# Mutating a nanobody against a clam ependymin-related protein

The target was mammalian ependymin-related protein 1-like isoform X1, from Veneridae.

Target sequence: MVDKMFRMHLKLAYILAFYFAIIPGQTKYCCYPVTWESVNFERDGLVGPGSKTAVINEITEKLSVDGVNQRIASFSIVNTGGYQIKVQILQLYNKNIMYIAEGGTCKTYKLPPWNPICVPDSATLAKKTYYGFKDKVDVDIYAVVSGPKTSYLTMTRADCVPVYQASYGQSQAGSELSFKTFSDITLGIKDQSVFDIPSSCTNITSIPTIMAKKHGLYWSIG

Starting nanobody, numbered sequentially: QVQLVQSGGGLVQAGGSLRLSCAASVRLGLLWRMGWYRQAPGKQRELVADITNNGITNYADSGKGRFTISRDNAKNTVYLQMNRLKPEDTAVYYCHARHILVPGLEAWGQGTQVTVSS

The predicted pose of the binder on its target:
């Protein structure tokens, strides 16, 4: 009788652990819309250690997020050093590959499994406030710390749509600061061809070995 | 994926010159910034100079007027010409390459010792 009760408690503990393991993880905070597009404006500054001069980059991005088909497309124009450079970044999670096309060249990287894009669980809710005056938009500001980098994500409270991001950090390459606005938000994908593989990438036969790391919409190499 | 191989450096007397070279293992695109950093023992790494793919240069004050950065895109190589060297220029010099848009996409060279004797 004691042995049967002990085995039953062990079996119940295993069943409970199994139930917990098969239930999809709950997110602490809200998740972005499943399908949406935006036009984003970003400014990045870098000041090298011992320098008084910042290197400034200005970026305009058209972003398309398709959570149904697990893909993200970005078309950017980067203004740096008086030059304007076009970049296309395509993330195809169903193929586990990211393409970066610029100047007729293509680089590929491996992607982690798709997860819904959400405010990271590691975030701290820093402030609940509003933007505007008469036509207020309620927003939540989240602080996200990742290594030497701190980001502030401003999200609409009602719909969990990004509005603004500020990031700052230090590395051996210097101090950096970036600001990004999310404008012209629309739900759905207007033009499915934004997810076509860039022409410079169609002849790539090598298998990517380097995994991208992802934090919500943000990712890094290494 | 991107590897930077440095050459040059060594021991030189004050007032002398050295040229450092750094070659990338693959062709770098237009959104790559390359530069030289240095680190003396017990000090933080500091920028010496950087250069865009189209040749726009940025110099830290410590080497301004004495150091010249240049880039040969056909060879995927960046150079640092150091003239009128001083003992305080003694450090390990590192080549750096960074993609402007892609976070974390960067590489450092292995480092090369520059020693300036008085």
């Amino acid at each position: 009788m004691v042995d049967k009760m002990f085995r039953m408690h062990l079996k119940l503990a295993y069943i409970l652990a199994f139930y917990f393991a098969i239930i999809p993880g709950q997110t602490k905070y809200c998740c972005y819309p499943v399908t949406w597009e935006s036009v984003n404006f970003e400014r990045d500054g870098l000041v090298g250690p011992g320098s008084k001069t910042a290197v400034i980059n200005e970026i305009t991005e058209k972003l398309s997020v398709d959570g149904v088909n697990q893909r993200i497309a970005s078309f950017s124009i980067v203004n740096t050093g008086g030059y304007q450079i076009k970049v296309q970044i395509l993330q195809l999670y169903n193929k586990n590959i990211m393409y970066i096309a610029e100047g007729g060249t293509c680089k590929t990287y491996k992607l982690p499994p798709w997860n819904p894009i959400c405010v990271p669980d590691s975030a701290t809710l820093a402030k609940k406030t509003y933007y505007g005056f008469k036509d207020k938009v309620d927003v939540d500001i989240y602080a996200v710390v990742s290594g030497p980098k701190t980001s502030y994500l401003t999200m609409t409270r009602a719909d969990c749509v990004p509005v603004y991001q500020a990031s700052y950090g230090q590395s051996q390459a210097g101090s950096e600061l970036s600001f990004k606005t999310f404008s012209d938000i629309t739900l759905g994908i207007k033009d499915q061809s934004v997810f076509d593989i860039p022409s410079s990438c169609t002849n790539i036969t090598s298998i990517p070995t380097i995994m991208a790391k992802k934090h919500g919409l943000y990712w890094s190499i290494g | 994926q991107v590897q930077l191989v440095q050459s040059g450096g060594g021991l030189v007397q004050a007032g002398g010159s050295l040229r450092l070279s750094c070659a990338a293992s693959v062709r770098l695109g237009l959104l790559w910034r390359m530069g030289w950093y240095r680190q003396a023992p017990g000090k933080q790494r500091e920028l010496v100079a950087d250069i865009t793919n189209n040749g726009i240069t940025n110099y830290a004050d410590s080497g301004k007027g004495r150091f010249t950065i240049s880039r040969d895109n056909a060879k995927n190589t960046v150079y640092l010409q150091m003239n009128r060297l001083k003992p305080e220029d003694t450090a390990v010099y590192y080549c750096h390459a960074r993609h402007i848009l892609v976070p974390g996409l960067e590489a450092w060279g292995q480092g090369t010792q520059v020693t300036v004797s008085s």

Every structure and effect described here was predicted, and none was measured.

## Step 1: N54F + I56L

N54F + I56L increased predicted affinity and gave the new parent. In the binder's CDR2, N54 had touched target Y83, whereas F54 also reached T80 and I85, suggesting that an aromatic ring suited this largely nonpolar patch. Binder L56 kept the contact with target G81. Neither mutation could be credited alone.

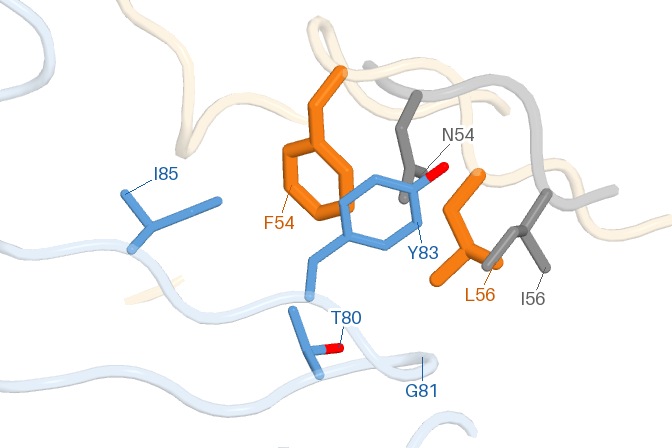
N54F + I56L beside target T80, G81, Y83 and I85, with old side chains gray, new ones orange and target residues blue. These views use one predicted model apiece and draw its polar contacts as dashes; the text follows the consensus of the predictions, so the two can differ.

## Step 2: R27G + I100T

R27G + I100T made a poorer predicted binder, so the parent stayed. Binder G27 preserved a backbone hydrogen bond to target K107, and binder T100 fitted more closely against target N57. However, binder F54 and L105 lost target T80 and I221, respectively, which may have outweighed the gains.

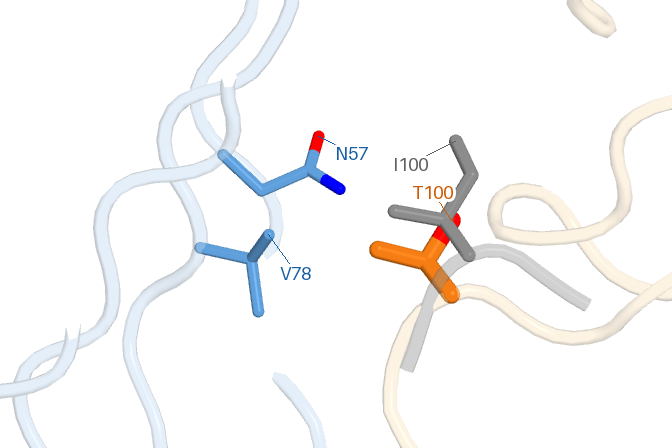
I100T near target N57 and V78.

## Step 3: L101V + L105K

With L101V + L105K, predicted affinity decreased sharply, and the binder could not be placed reliably. In the parent's CDR3, L101 had rested on target I59, and L105 on target Y109 and I221. Shortening one leucine and replacing the other with a charged residue plausibly disrupted this hydrophobic packing.

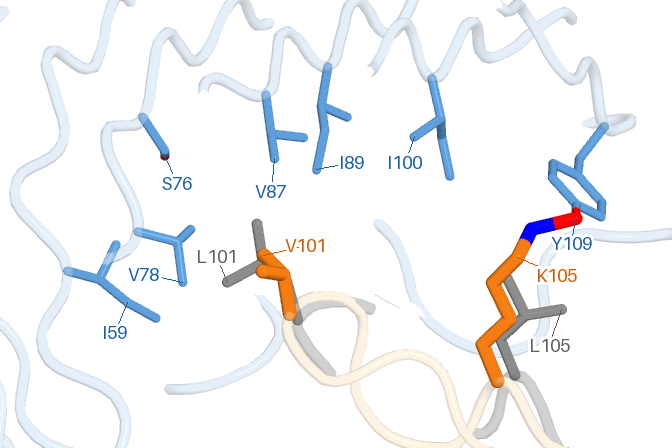
L101V + L105K among target I59, V87, I89 and Y109.

## Step 4: G29E

G29E was computed to be strongly unfavorable and yielded no dependable model of the complex. The parent's G29, in CDR1, had grazed target E102 and T105. Glutamate may have been too bulky in that arrangement, or repelled by target E102.

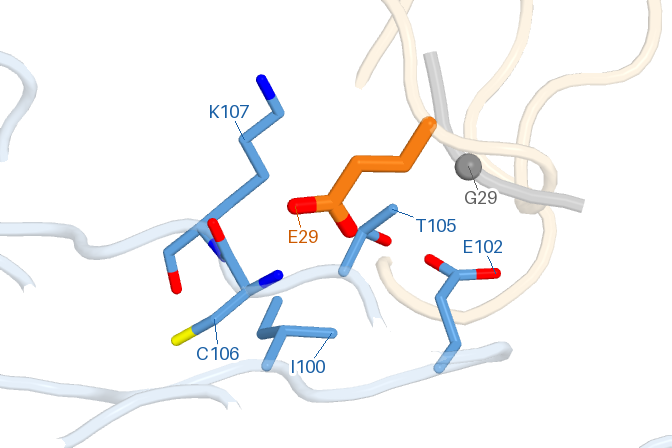
G29E laid onto the parent's pose, near target E102, T105 and K107.

## Step 5: V26T + L31R

V26T + L31R was predicted to be severely damaging, leaving the binding geometry uncertain. Binder V26 had only brushed target K107, but binder L31 had nestled against target V78, I85, V87 and E102, with a backbone hydrogen bond to E102. Arginine in that mostly hydrophobic site was the likelier cause, although it was not tested alone.

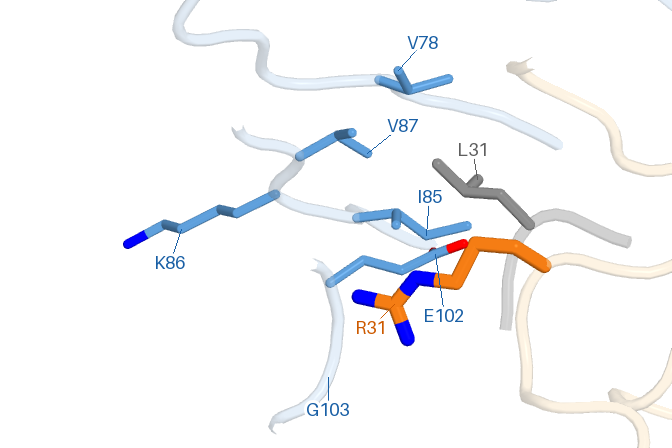
L31R beside target V78, I85, V87 and E102.

## Step 6: L31P

L31P produced a much poorer predicted binder than the parent. Proline still touched target V87 and E102 but gave up V78, I85 and the backbone hydrogen bond. Binder H99 also lost its hydrogen bond to target E102. Proline's short reach and lack of an amide hydrogen offered a likely explanation.

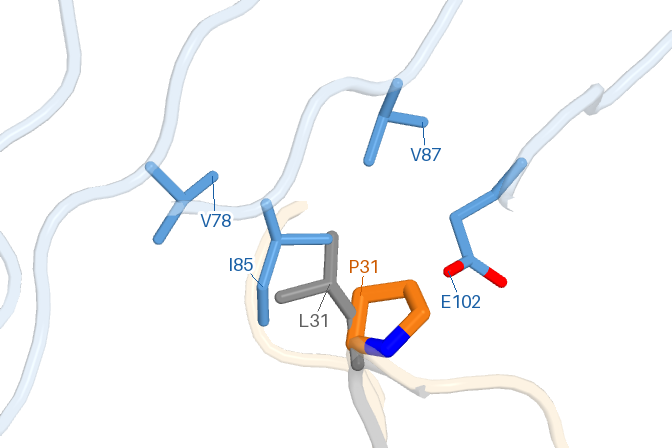
L31P with target V78, I85, V87 and E102.

## Step 7: L56D + G104N

Predicted affinity decreased steeply with L56D + G104N. Binder L56 had lain against target G81, whereas aspartate only skimmed target G81 and Y83, perhaps because a charge suited that surface poorly. Binder position 104 exchanged faint contacts with target S220 and I221 for an equally faint one with K214.

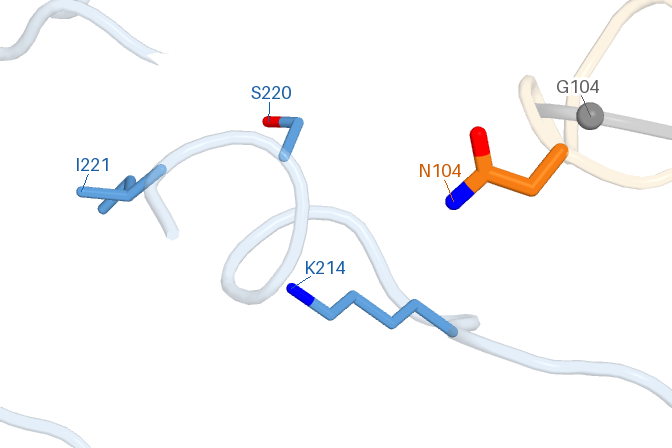
G104N near target K214, S220 and I221.

## Step 8: T52F + N58G

T52F + N58G was predicted to be advantageous, and this variant became the parent. Binder T52 had made no consistent contact, but F52 settled on target V55, while binder position 58 lost its light touch on that valine. The pose shifted, bringing binder V26, L30 and R33 against target I210, E102 and L46, respectively. The ring probably added hydrophobic packing and glycine may have made room, but their contributions were not separated.

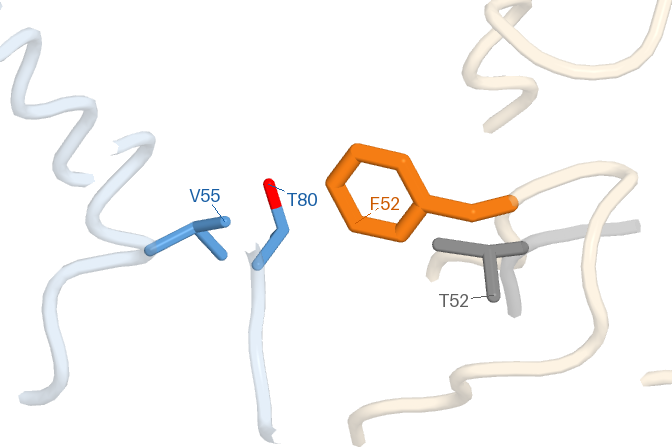
T52F beside target V55 and T80.

## Step 9: G29E

On this parent, G29E increased predicted affinity and was carried forward. Glycine had scarcely reached target E102. Glutamate lay against target E102, K107 and Y109 and hydrogen-bonded to Y109, apparently offsetting the nearby negative charge of E102.

The same mutation had been computed to be strongly unfavorable in step 4. The parents differed only by T52F + N58G, so the accompanying shift in pose may have let glutamate fit.

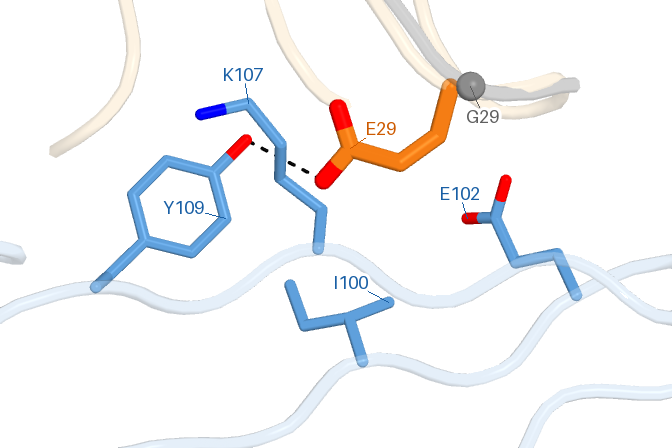
G29E among target I100, E102, K107 and Y109.

## Step 10: L30V + G104D

L30V + G104D was computed to be highly unfavorable. Binder V30 still touched target E102 but lacked leucine's backbone hydrogen bond to it. Binder position 104 remained marginal, moving from target K213 toward H215 and G216. The pose shifted and binder E29 left target E102, suggesting that CDR1 had been unsettled.

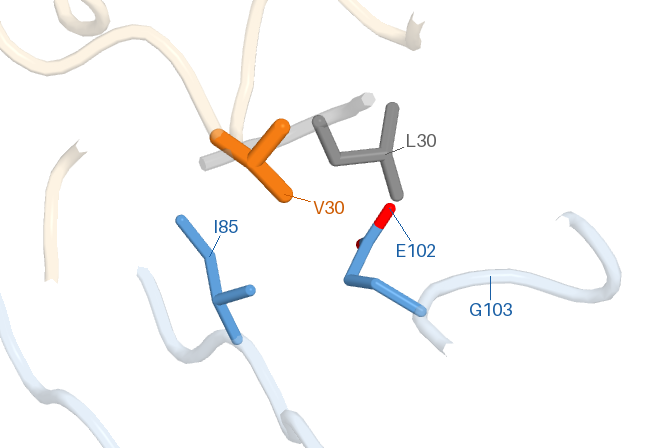
L30V near target I85, E102 and G103.

## Step 11: L56I + I100H

L56I + I100H greatly decreased predicted affinity. Binder L56 had by now spanned target T80, G81 and Y83, and isoleucine lost T80. Binder I100 had leaned on target N57, whereas histidine only brushed target D44 and N57. Looser packing at either site could have been responsible.

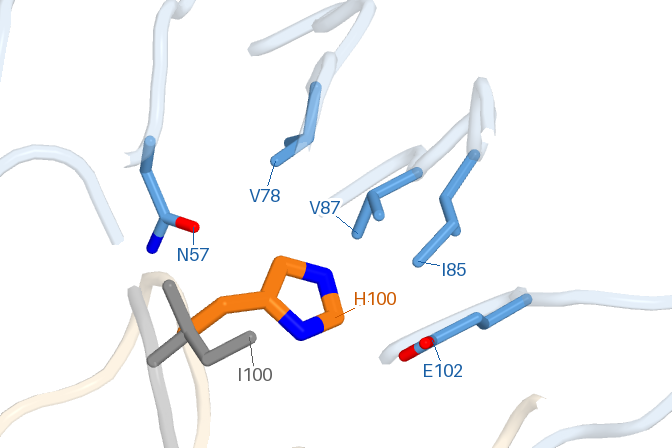
Binder I100H with target N57, V78, I85, V87 and E102.

## Step 12: R33Y + F52L

R33Y + F52L gave a far poorer predicted binder, with no trustworthy placement on the target. In the parent, R33 had contacted target L46, and F52 had covered target V55 and T80. Altered side-chain shape at either position may have spoiled the fit.

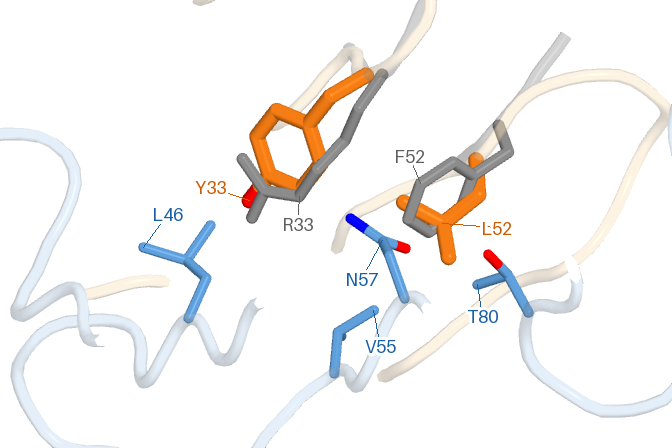
R33Y + F52L laid onto the parent's pose, beside target L46, V55, N57 and T80.

## Step 13: F52L + L105Y

F52L + L105Y was predicted to be very damaging. Binder L52 lost target V55 and hardly reached T80. Binder Y105 hydrogen-bonded to target Y109 and traded A212 for I221, while binder E29 lost its own hydrogen bond to that tyrosine. Both variants containing F52L fared badly, which suggested, without proving, that the ring mattered.

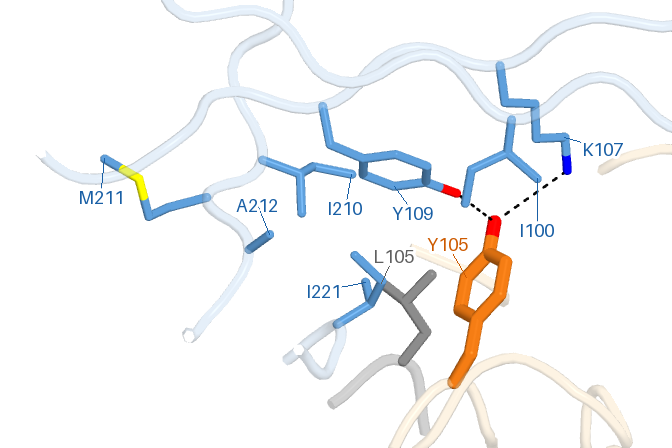
L105Y among target K107, Y109, A212 and I221.

## Step 14: G55R + L105I

A large decrease in predicted affinity followed G55R + L105I. Binder R55 gained a hydrogen bond to the backbone of target G81 and firmer contact with Y83. Binder I105 kept target Y109 and A212 and added target I100. These local gains did not explain the result, although the pose also shifted and binder V26 lost target K107 and I210.

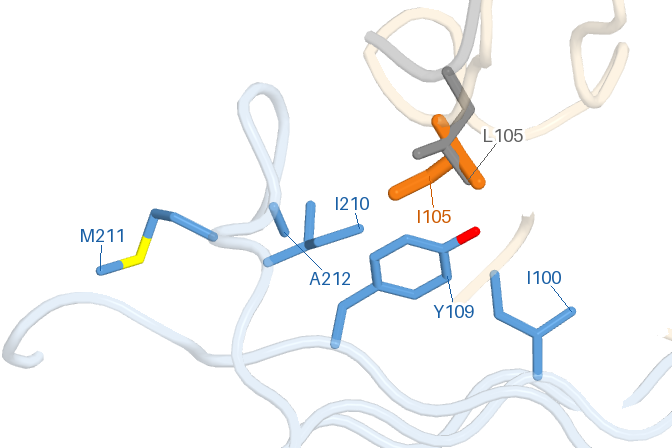
L105I beside target I100, Y109 and A212.

## Step 15: L56I

L56I alone was computed to be strongly unfavorable, and the parent was retained. Isoleucine kept target Y83 but lost T80 and G81, and binder F52 also parted from target T80. Branching nearer the backbone probably fitted this surface less well. The mutation could therefore have accounted for step 11, leaving the effect of I100H unresolved.

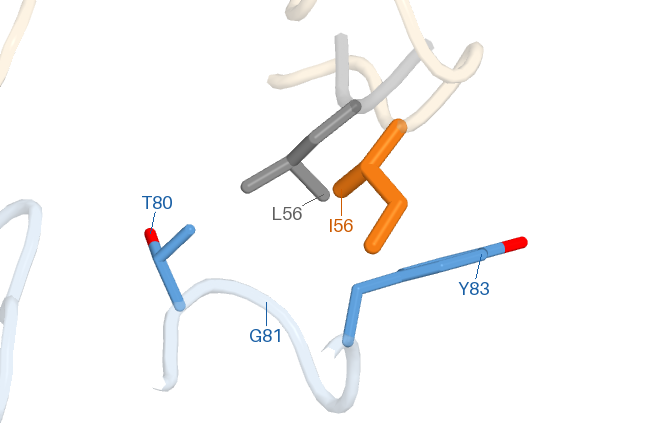
L56I with target T80, G81 and Y83.

## The final design: G29E + T52F + N54F + I56L + N58G

The best design, reached in step 9, was a far better predicted binder than the starting nanobody, and its interface was modelled with confidence.

Final sequence: QVQLVQSGGGLVQAGGSLRLSCAASVRLELLWRMGWYRQAPGKQRELVADIFNFGLTGYADSGKGRFTISRDNAKNTVYLQMNRLKPEDTAVYYCHARHILVPGLEAWGQGTQVTVSS

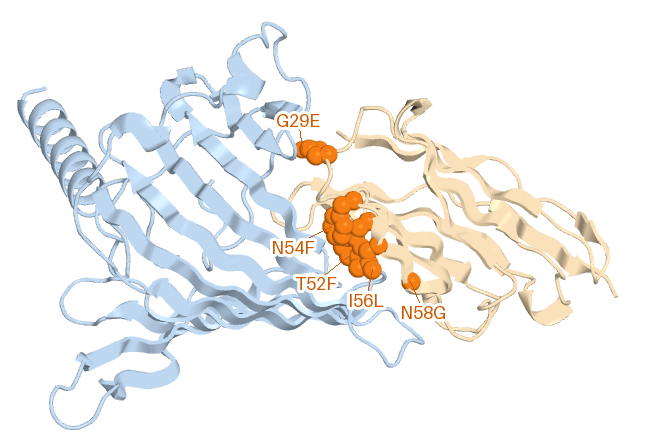
The final complex, with the target pale blue, the binder pale orange and the side chains changed from the start as orange spheres.

## What the target wanted from a binder

The predictions favored well-fitted hydrophobic side chains: binder L31 against target V78, I85 and V87, and binder F52, F54 and L56 across target V55, T80, G81, Y83 and I85. In CDR3, they favored keeping L101 on target I59, V78 and I89, and L105 on target Y109 and A212, although these leucines were only changed in double mutants.

Polar contacts completed the modelled interface. The backbones of binder L30 and L31 bonded to target E102, and binder E29 bonded to target Y109, though glutamate was favorable only with T52F + N58G present. Binder R98 formed a salt bridge with target E176, while framework residues Y37, R45, L47 and W108 held the target loops around P49 and A173; these binder positions were never varied.

The predictions argued against proline at binder position 31 and isoleucine at 56. With less certainty, because the mutations came in pairs, they also disfavored charge at 31, 56 or 105, leucine at 52 and replacement of G104. Side-chain shape appeared to matter alongside hydrophobicity, since even exchanging leucine for its isomer sharply decreased predicted affinity.